The target is a response regulator receiver protein from Hyphomicrobiales, possibly a single domain of it, and the starting design is a 71-residue minibinder that meets it with two helices. None of these binders has been made or assayed: structures and binding effects alike are computed.

Target: MEVRARILIVEDEWLIAEDHAASLREAGYVVVGPVPSVKQALQAMENQEIDLALLDIQLWKEMSLPLAEHLKAKGVPFAFLSGYSDQKLPPDLSDREVIPKPVDAAFLAEAVARLCKHTG

Starting design: SLEEERATLERRIAETLAGYEDRLEELEEEIAAAGGGDPDLLRLYEIVRPKEKGFRARARVRRAKLAARMQ

The predicted pose of the binder on its target:
């Protein structure tokens, strides 16, 4: 029985969100969301298991940093996605991978595979 | 159909752009009402403008991909 990893996508731009979701589904992952906000991401985490999250650093009206702190506290692996904005992460999050946008499908799938630690 | 996909894509793009335009206009009015120097409003404006520009660029790419499929 093979269990496909469940990847939460937190991204407020629907074109980006759809492209990333399609890329990960093609790679064999289950996509949770995508969701456009921290609130909806937290709700998604309450409703189902998440193996890894991909967080846009800057969402429409907020940064994803509170969600990142929540994921860290729960031990859920995650990486940030960054647009062209120059943004500084808090020191306790500065060790997390930051993937610059735009990102191609192969790179995204490889990053997810690396971050998902499977014993098998 | 591909023609239905194009119509749906264009509708979603137009709605999204209208949303960005409305938000930027609202911020411009709030900035003016506050005298032009409110740093929180200026910061919000500078968050939204790059997102709109990026969306326009991605919409152009998605349009081109669909057009190629229709040929």
């Amino acid at each position: 029985m093979e269990v496909r990893a469940r990847i939460l996508i937190v991204e407020d731009e629907w074109l980006i969100a759809e492209d990333h979701a399609a890329s990960l589904r093609e790679a064999g992952y289950v996509v949770v969301g995508p969701v456009p906000s921290v609130k909806q991401a937290l709700q998604a985490m309450e409703n189902q298991e998440i193996d890894l999250a991909l967080l846009d650093i800057q969402l429409w009206k907020e940064m994803s940093l509170p969600l990142a702190e929540h994921l860290k506290a729960k031990g859920v692996p995650f990486a940030f996605l960054s647009g062209y904005s120059d943004q500084k992460l808090p020191p306790d999050l500065s060790d997390r991978e930051v993937i610059p946008k735009p990102v191609d499908a192969a790179f995204l799938a490889e990053a997810v595979a690396r971050l998902c630690k499977h014993t098998g | 159909s591909l023609e239905e996909e194009r119509a749906t894509l264009e509708r979603r793009i137009a709605e999204t752009l209208a949303g960005y335009e409305d938000r930027l206009e609202e911020l411009e009015e709030e900035i003016a009402a506050a005298g032009g120097g409110d740093p929180d409003l200026l910061r919000l404006y500078e968050i939204v403008r790059p997102k709109e520009k990026g969306f326009r660029a991605r919409a152009r790419v998605r349009r081109a991909k669909l057009a190629a499929r229709m040929q």

On the binder's first helix, Leu9, Arg12, Ile13 and Thr16 surround target Trp14, while Tyr20 and Arg23 lie against target Trp60. On its second helix, Lys51 pairs with target Asp12 and Asp56, Phe55 rests on target Trp14 and Leu15, and Arg62 pairs with target Glu18 and Asp19. Every substitution is made in the binder and judged against the baseline, the best design so far.

Problem: Is Pro50 to Met deleterious to binding?

Solution: No, it is predicted to be advantageous, and Met50 joins the baseline. Proline, in the second helix, has no steady contact with the target, whereas methionine packs against target Tyr84. The gain may come from that contact, from removing a residue that disrupts helical hydrogen bonding, or both.

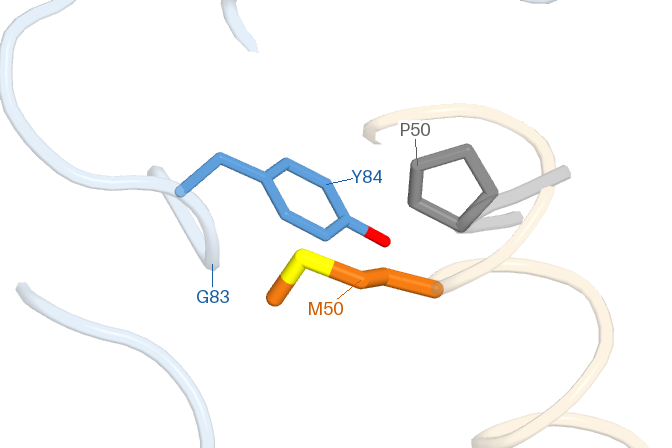
Pro50 to Met beside target Gly83 and Tyr84, with the old side chain gray, the new one orange and target residues blue. Only one of the repeated predictions is pictured each time, with dashes for its possible hydrogen bonds; the text follows the consensus of the predictions, so the two can differ.

Problem: Tighter or looser binding after Met50 to Arg?

Solution: Neither, really, in the prediction, so Met50 stays. Arginine also lies against target Tyr84. Both side chains are long, flexible and comfortable in a helix, which may matter more here than charge.

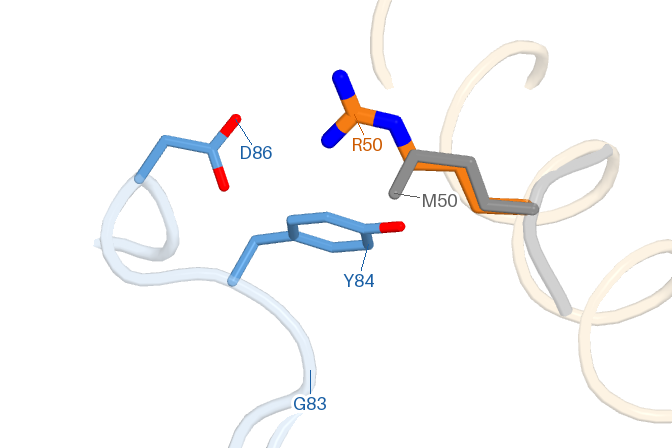
Met50 to Arg, with target Gly83, Tyr84 and Asp86.

Problem: Should Phe55 to Val be avoided?

Solution: Yes, predicted binding drops. In the baseline, phenylalanine touches target Glu13, Trp14 and Leu15. The shorter valine loses Trp14, and a new contact between binder Tyr20 and target Glu13 evidently does not compensate.

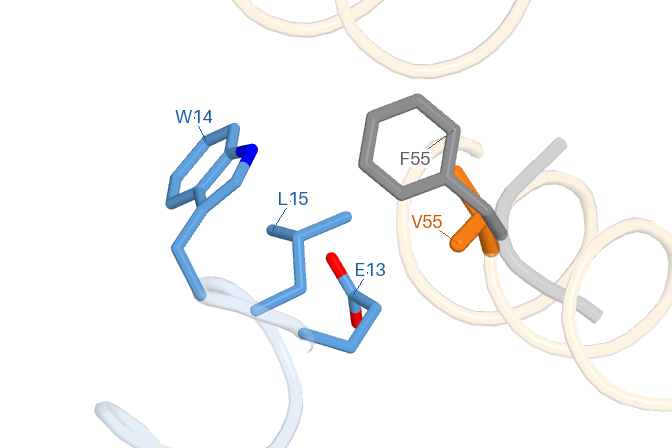
Phe55 to Val, with target Glu13, Trp14 and Leu15.

Problem: Would you keep the Arg12 to Trp mutant or drop it?

Solution: Drop it; predicted binding suffers severely. Arginine lies along target Trp14 and forms a salt bridge with target Glu18. Tryptophan is bulky and cannot supply that charge, a plausible cause, but the mutant has no reliable bound structure to inspect.

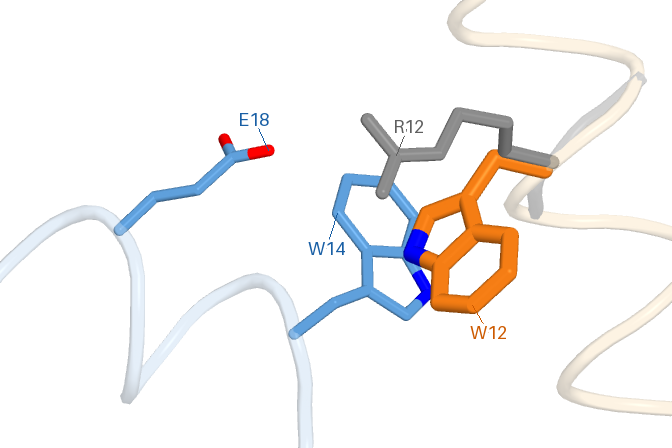
Arg12 to Trp, laid onto the earlier design's pose, with target Trp14 and Glu18.

Problem: Does Glu26 to Val harm binding?

Solution: No, it is predicted to be neutral, and the baseline is unchanged. Glutamate, on the first helix, forms a salt bridge with target Lys61, while valine makes no lasting contact. That charge pair seems to contribute little.

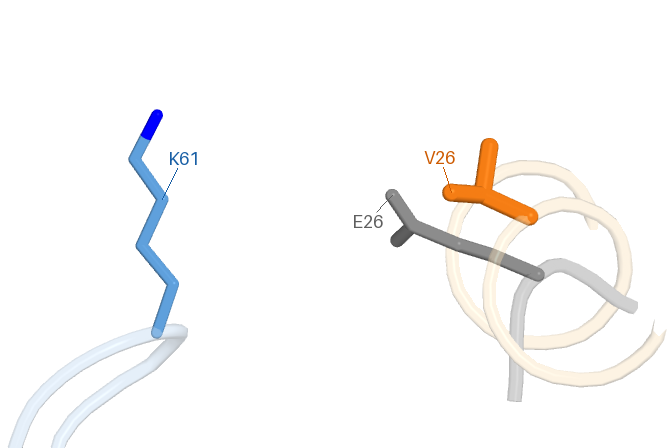
Glu26 to Val, with target Lys61.

Problem: Is binding tighter or looser after Phe55 to His?

Solution: Looser, as computed. Histidine keeps all three target neighbors and adds a hydrogen bond to Glu13. Among other shifts, binder Arg58 trades its salt bridge to target Glu13 for one to target Asp19. A smaller, more polar ring probably suits the greasy surface of target Trp14 and Leu15 less well.

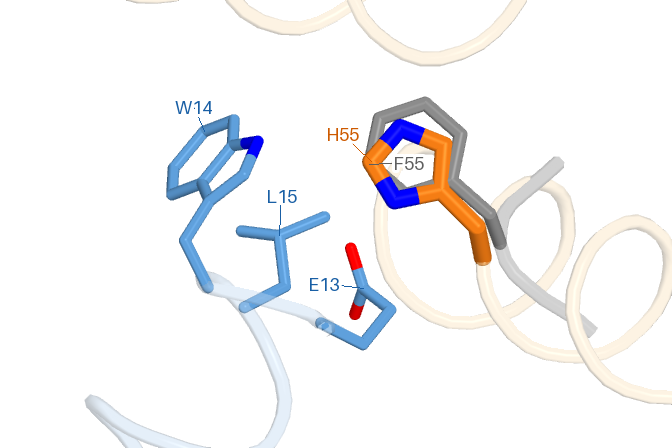
Phe55 to His, with target Glu13, Trp14 and Leu15.

Problem: Should Arg43 to Lys be avoided?

Solution: Not necessarily; it is neutral in the prediction, and Arg43 stays. From the second helix, arginine packs against target Asp86 and Gln87, and makes both a salt bridge to Asp86 and a hydrogen bond to its backbone. Lysine retains only the salt bridge, so the extra contacts appear dispensable.

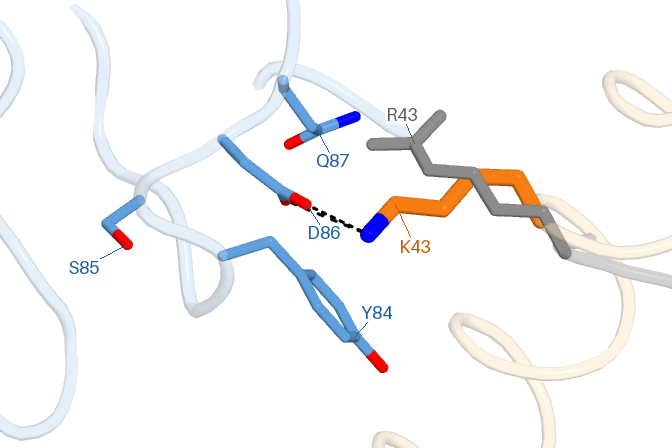
Arg43 to Lys, with target Tyr84, Ser85, Asp86 and Gln87.

Problem: Would you keep or drop the Gly19 to Gln mutant?

Solution: Either way; predicted binding doesn't shift, and the baseline retains glycine. Glycine only grazes target Trp60, while glutamine packs against it. Elsewhere, binder Arg62 loses touch with target Leu15, so the added contact may be offset.

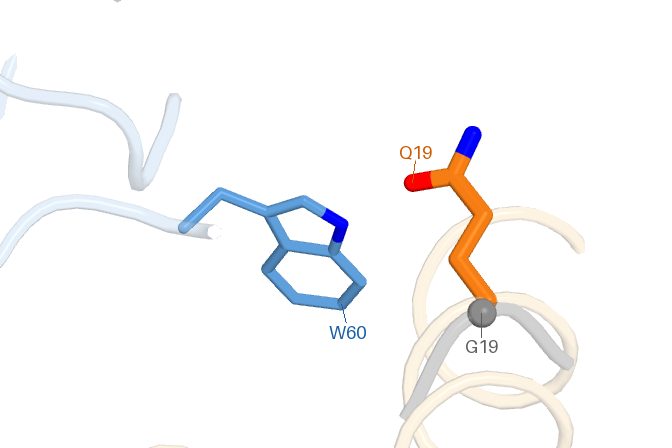
Gly19 to Gln, with target Trp60.

Problem: Is Glu15 to Lys, together with Gly19 to Asp, deleterious to binding?

Solution: No, the pair is predicted to help, and both enter the baseline. Binder position 15 makes no steady target contact before or after, while the new aspartate packs against target Trp60. Glutamine did that too without benefit, so this contact alone does not explain the gain. Replacing glycine may steady the helix, and the binder's Lys15 and Asp19, one turn apart, could attract each other, but neither substitution can be credited separately.

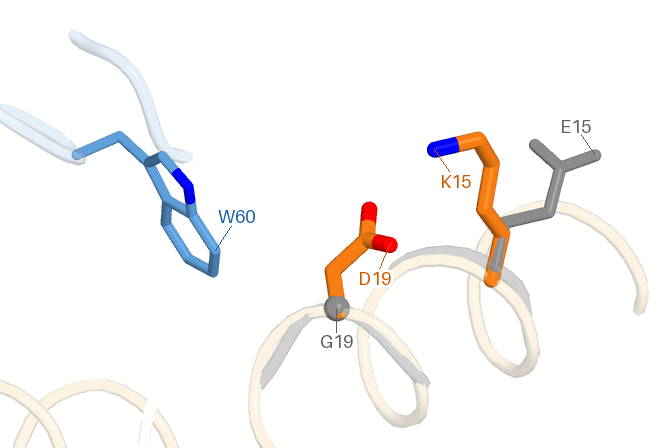
Gly19 to Asp and Glu15 to Lys, with target Trp60.

Problem: Tighter or looser binding after Arg23 to Tyr?

Solution: Tighter, by prediction, and Tyr23 is carried forward. Both residues pack against target Trp60 and Lys61, though binder Ile47 now loses its contact with target Gln58. Tyrosine probably offers the tryptophan a better packing surface while removing a positive charge from beside the lysine.

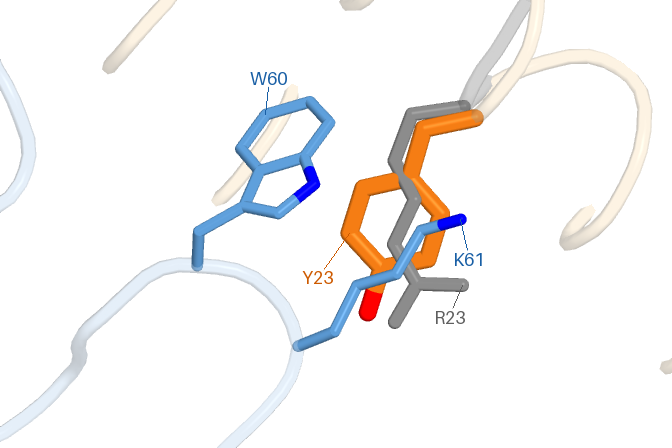
Arg23 to Tyr, with target Trp60 and Lys61.

Problem: Should Leu9 to Asn be avoided?

Solution: Not necessarily; the computed effect is neutral, and Leu9 stays. Leucine packs against target Trp14, which the polar asparagine hardly reaches. This contact, early in the first helix, seems to bear little load.

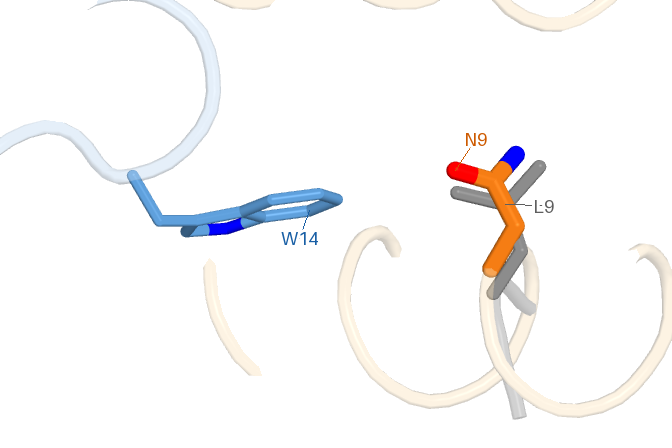
Leu9 to Asn, with target Trp14.

Problem: Would you keep or drop a mutant combining Lys51 to Phe and Arg62 to Trp?

Solution: Drop it; predicted binding falls steeply, and no trustworthy bound structure emerges. In the baseline, Lys51 bridges target Asp12 and Asp56 despite the like charge of target Lys101 nearby, and has packing and hydrogen-bond contacts with target Gln58 and Tyr84. Arg62 touches target Leu15 and bridges target Glu18 and Asp19. Uncharged rings cannot make these salt bridges, a likely cause, though the blame cannot be divided.

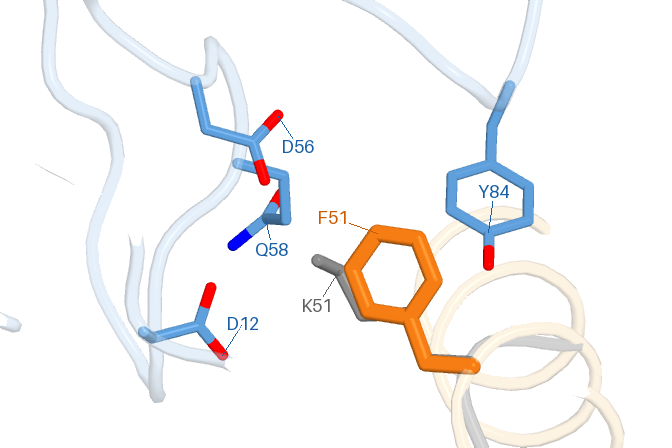
Lys51 to Phe, laid onto the earlier design's pose, with target Asp12, Asp56, Gln58 and Tyr84.

Problem: Is Leu9 to Met plus Ile13 to Thr deleterious to binding?

Solution: No, the pair is predicted to be neutral and is not adopted. Both original residues pack against target Trp14, and both replacements merely brush it. The binder's Arg12, Thr16 and Phe55 may be enough to hold that ring.

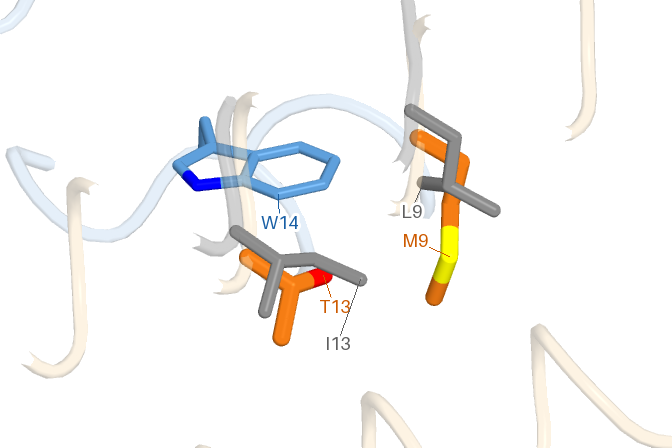
Leu9 to Met and Ile13 to Thr, with target Trp14.

Problem: Tighter or looser binding after Glu26 to Trp and Met50 to Trp?

Solution: Looser, in the prediction. Trp26 gives up the salt bridge to target Lys61, while Trp50 still packs against target Tyr84. Valine lost the same bridge harmlessly, so the contacts do not explain the decline. Bulk at either position could be responsible.

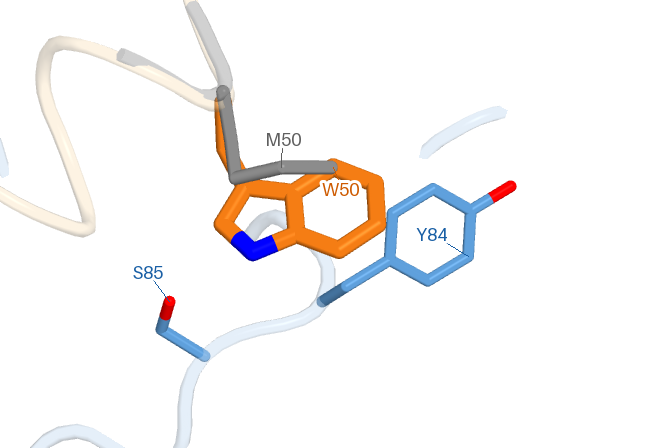
Met50 to Trp, with target Tyr84 and Ser85.

Problem: Should Phe55 to Leu be avoided?

Solution: Yes, predicted binding drops sharply. Leucine keeps target Leu15 but loses Glu13 and Trp14, and binder Arg58 loses its salt bridge to target Glu13. Binder Leu44 and Ile47 now touch target Gln58, and binder Arg43 comes close to the like charge of target Lys88, suggesting that the helix shifts. Taken with valine and histidine, this implies that the site wants a ring that is both broad and nonpolar.

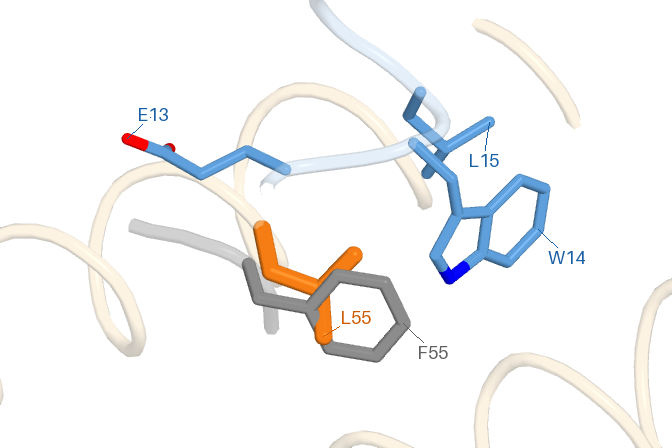
Phe55 to Leu, with target Glu13, Trp14 and Leu15.

Problem: Would you keep the Leu9 to Val mutant or drop it?

Solution: Either way; computed binding holds steady, and the baseline keeps leucine. Valine only skims target Trp14, as asparagine and methionine did, again suggesting that close packing from this position is optional.

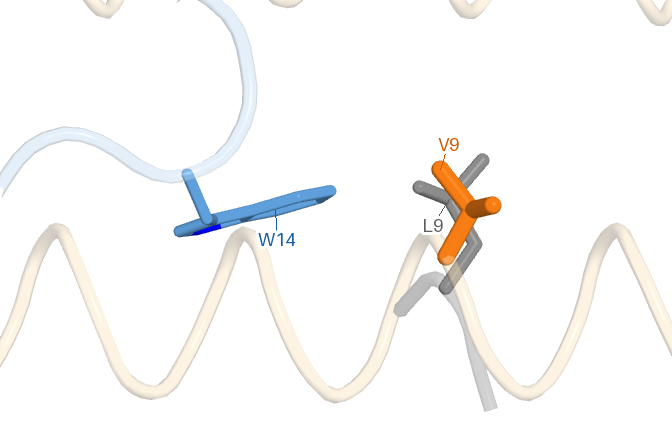
Leu9 to Val, with target Trp14.

Problem: Is Tyr23 to Arg, combined with Lys51 to Ser, deleterious to binding?

Solution: Yes, it is predicted to be deleterious. Arg23 still touches target Trp60 and Lys61, but it undoes an earlier gain. The short Ser51 loses every steady target contact, including the salt bridges to Asp12 and Asp56. That loss plausibly hurts too, although the reversal at position 23 could account for the decline by itself.

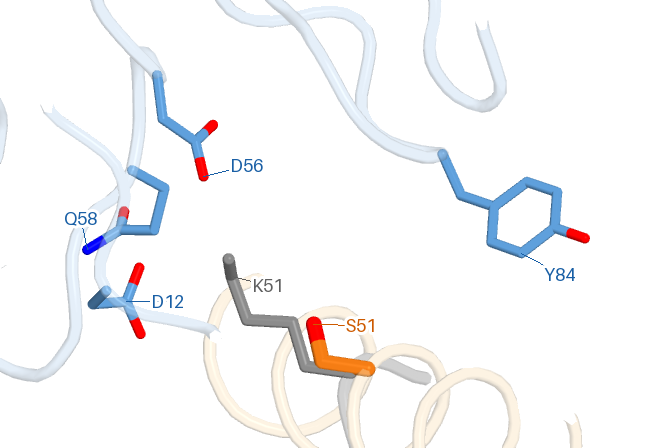
Lys51 to Ser, with target Asp12, Asp56, Gln58 and Tyr84.

Problem: Tighter or looser binding after Tyr23 to Trp and Met50 to Arg?

Solution: Neither, as modelled, so the baseline stands. Trp23 preserves the packing against target Trp60 and Lys61, Arg50 preserves that against target Tyr84, and binder Ile47 regains target Gln58. Since Arg50 was neutral on its own earlier, tryptophan seems a fair stand-in for tyrosine.

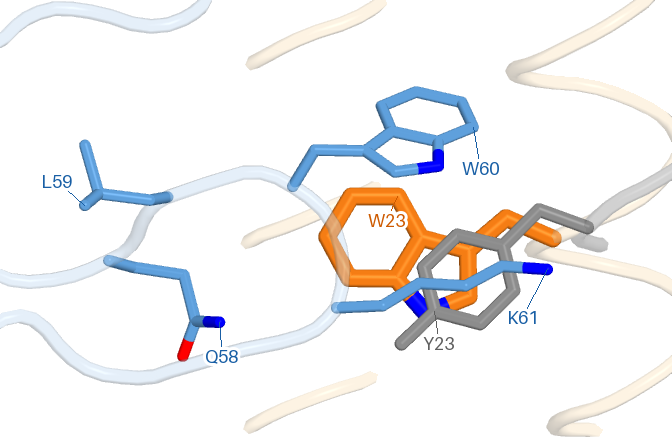
Tyr23 to Trp, with target Gln58, Leu59, Trp60 and Lys61.

The best design overall carries Glu15 to Lys, Gly19 to Asp, Arg23 to Tyr and Pro50 to Met. It is predicted to bind far better than the starting design, with a confidently modelled interface.

Final design: SLEEERATLERRIAKTLADYEDYLEELEEEIAAAGGGDPDLLRLYEIVRMKEKGFRARARVRRAKLAARMQ

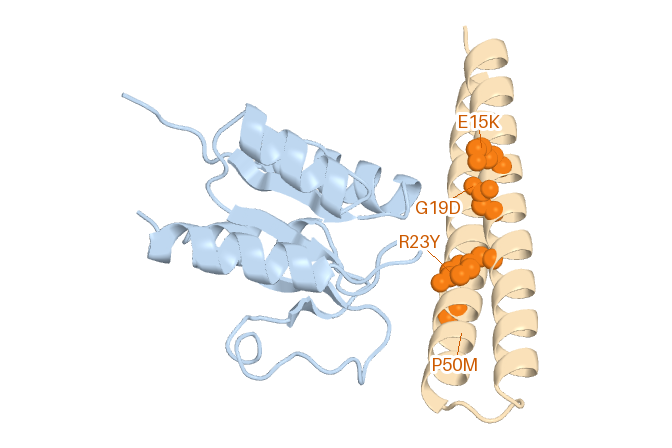
The whole final complex, with the target pale blue, the binder pale orange and the side chains that differ from the start as orange spheres.

For this target, the predictions favor a binder that covers the exposed aromatic rings and answers the acidic side chains with positive charge. They favor phenylalanine at binder position 55, against target Trp14 and Leu15, and arginine at 12, beside target Trp14 and Glu18. An aromatic residue suits position 23, against target Trp60 and Lys61, and a long, flexible one such as methionine or arginine suits 50, against target Tyr84. Binder Lys15 and Asp19 are favored as a pair. Binder Lys51, facing target Asp12 and Asp56, and binder Arg62, facing target Glu18 and Asp19, look worth preserving, though neither was changed alone.

Binder positions 9, 13, 26 and 43 show some tolerance. The predictions argue against proline at 50, smaller or more polar side chains at 55, tryptophans at 26 and 50 together, and bulky rings in place of the positive residues that meet the target's acidic groups.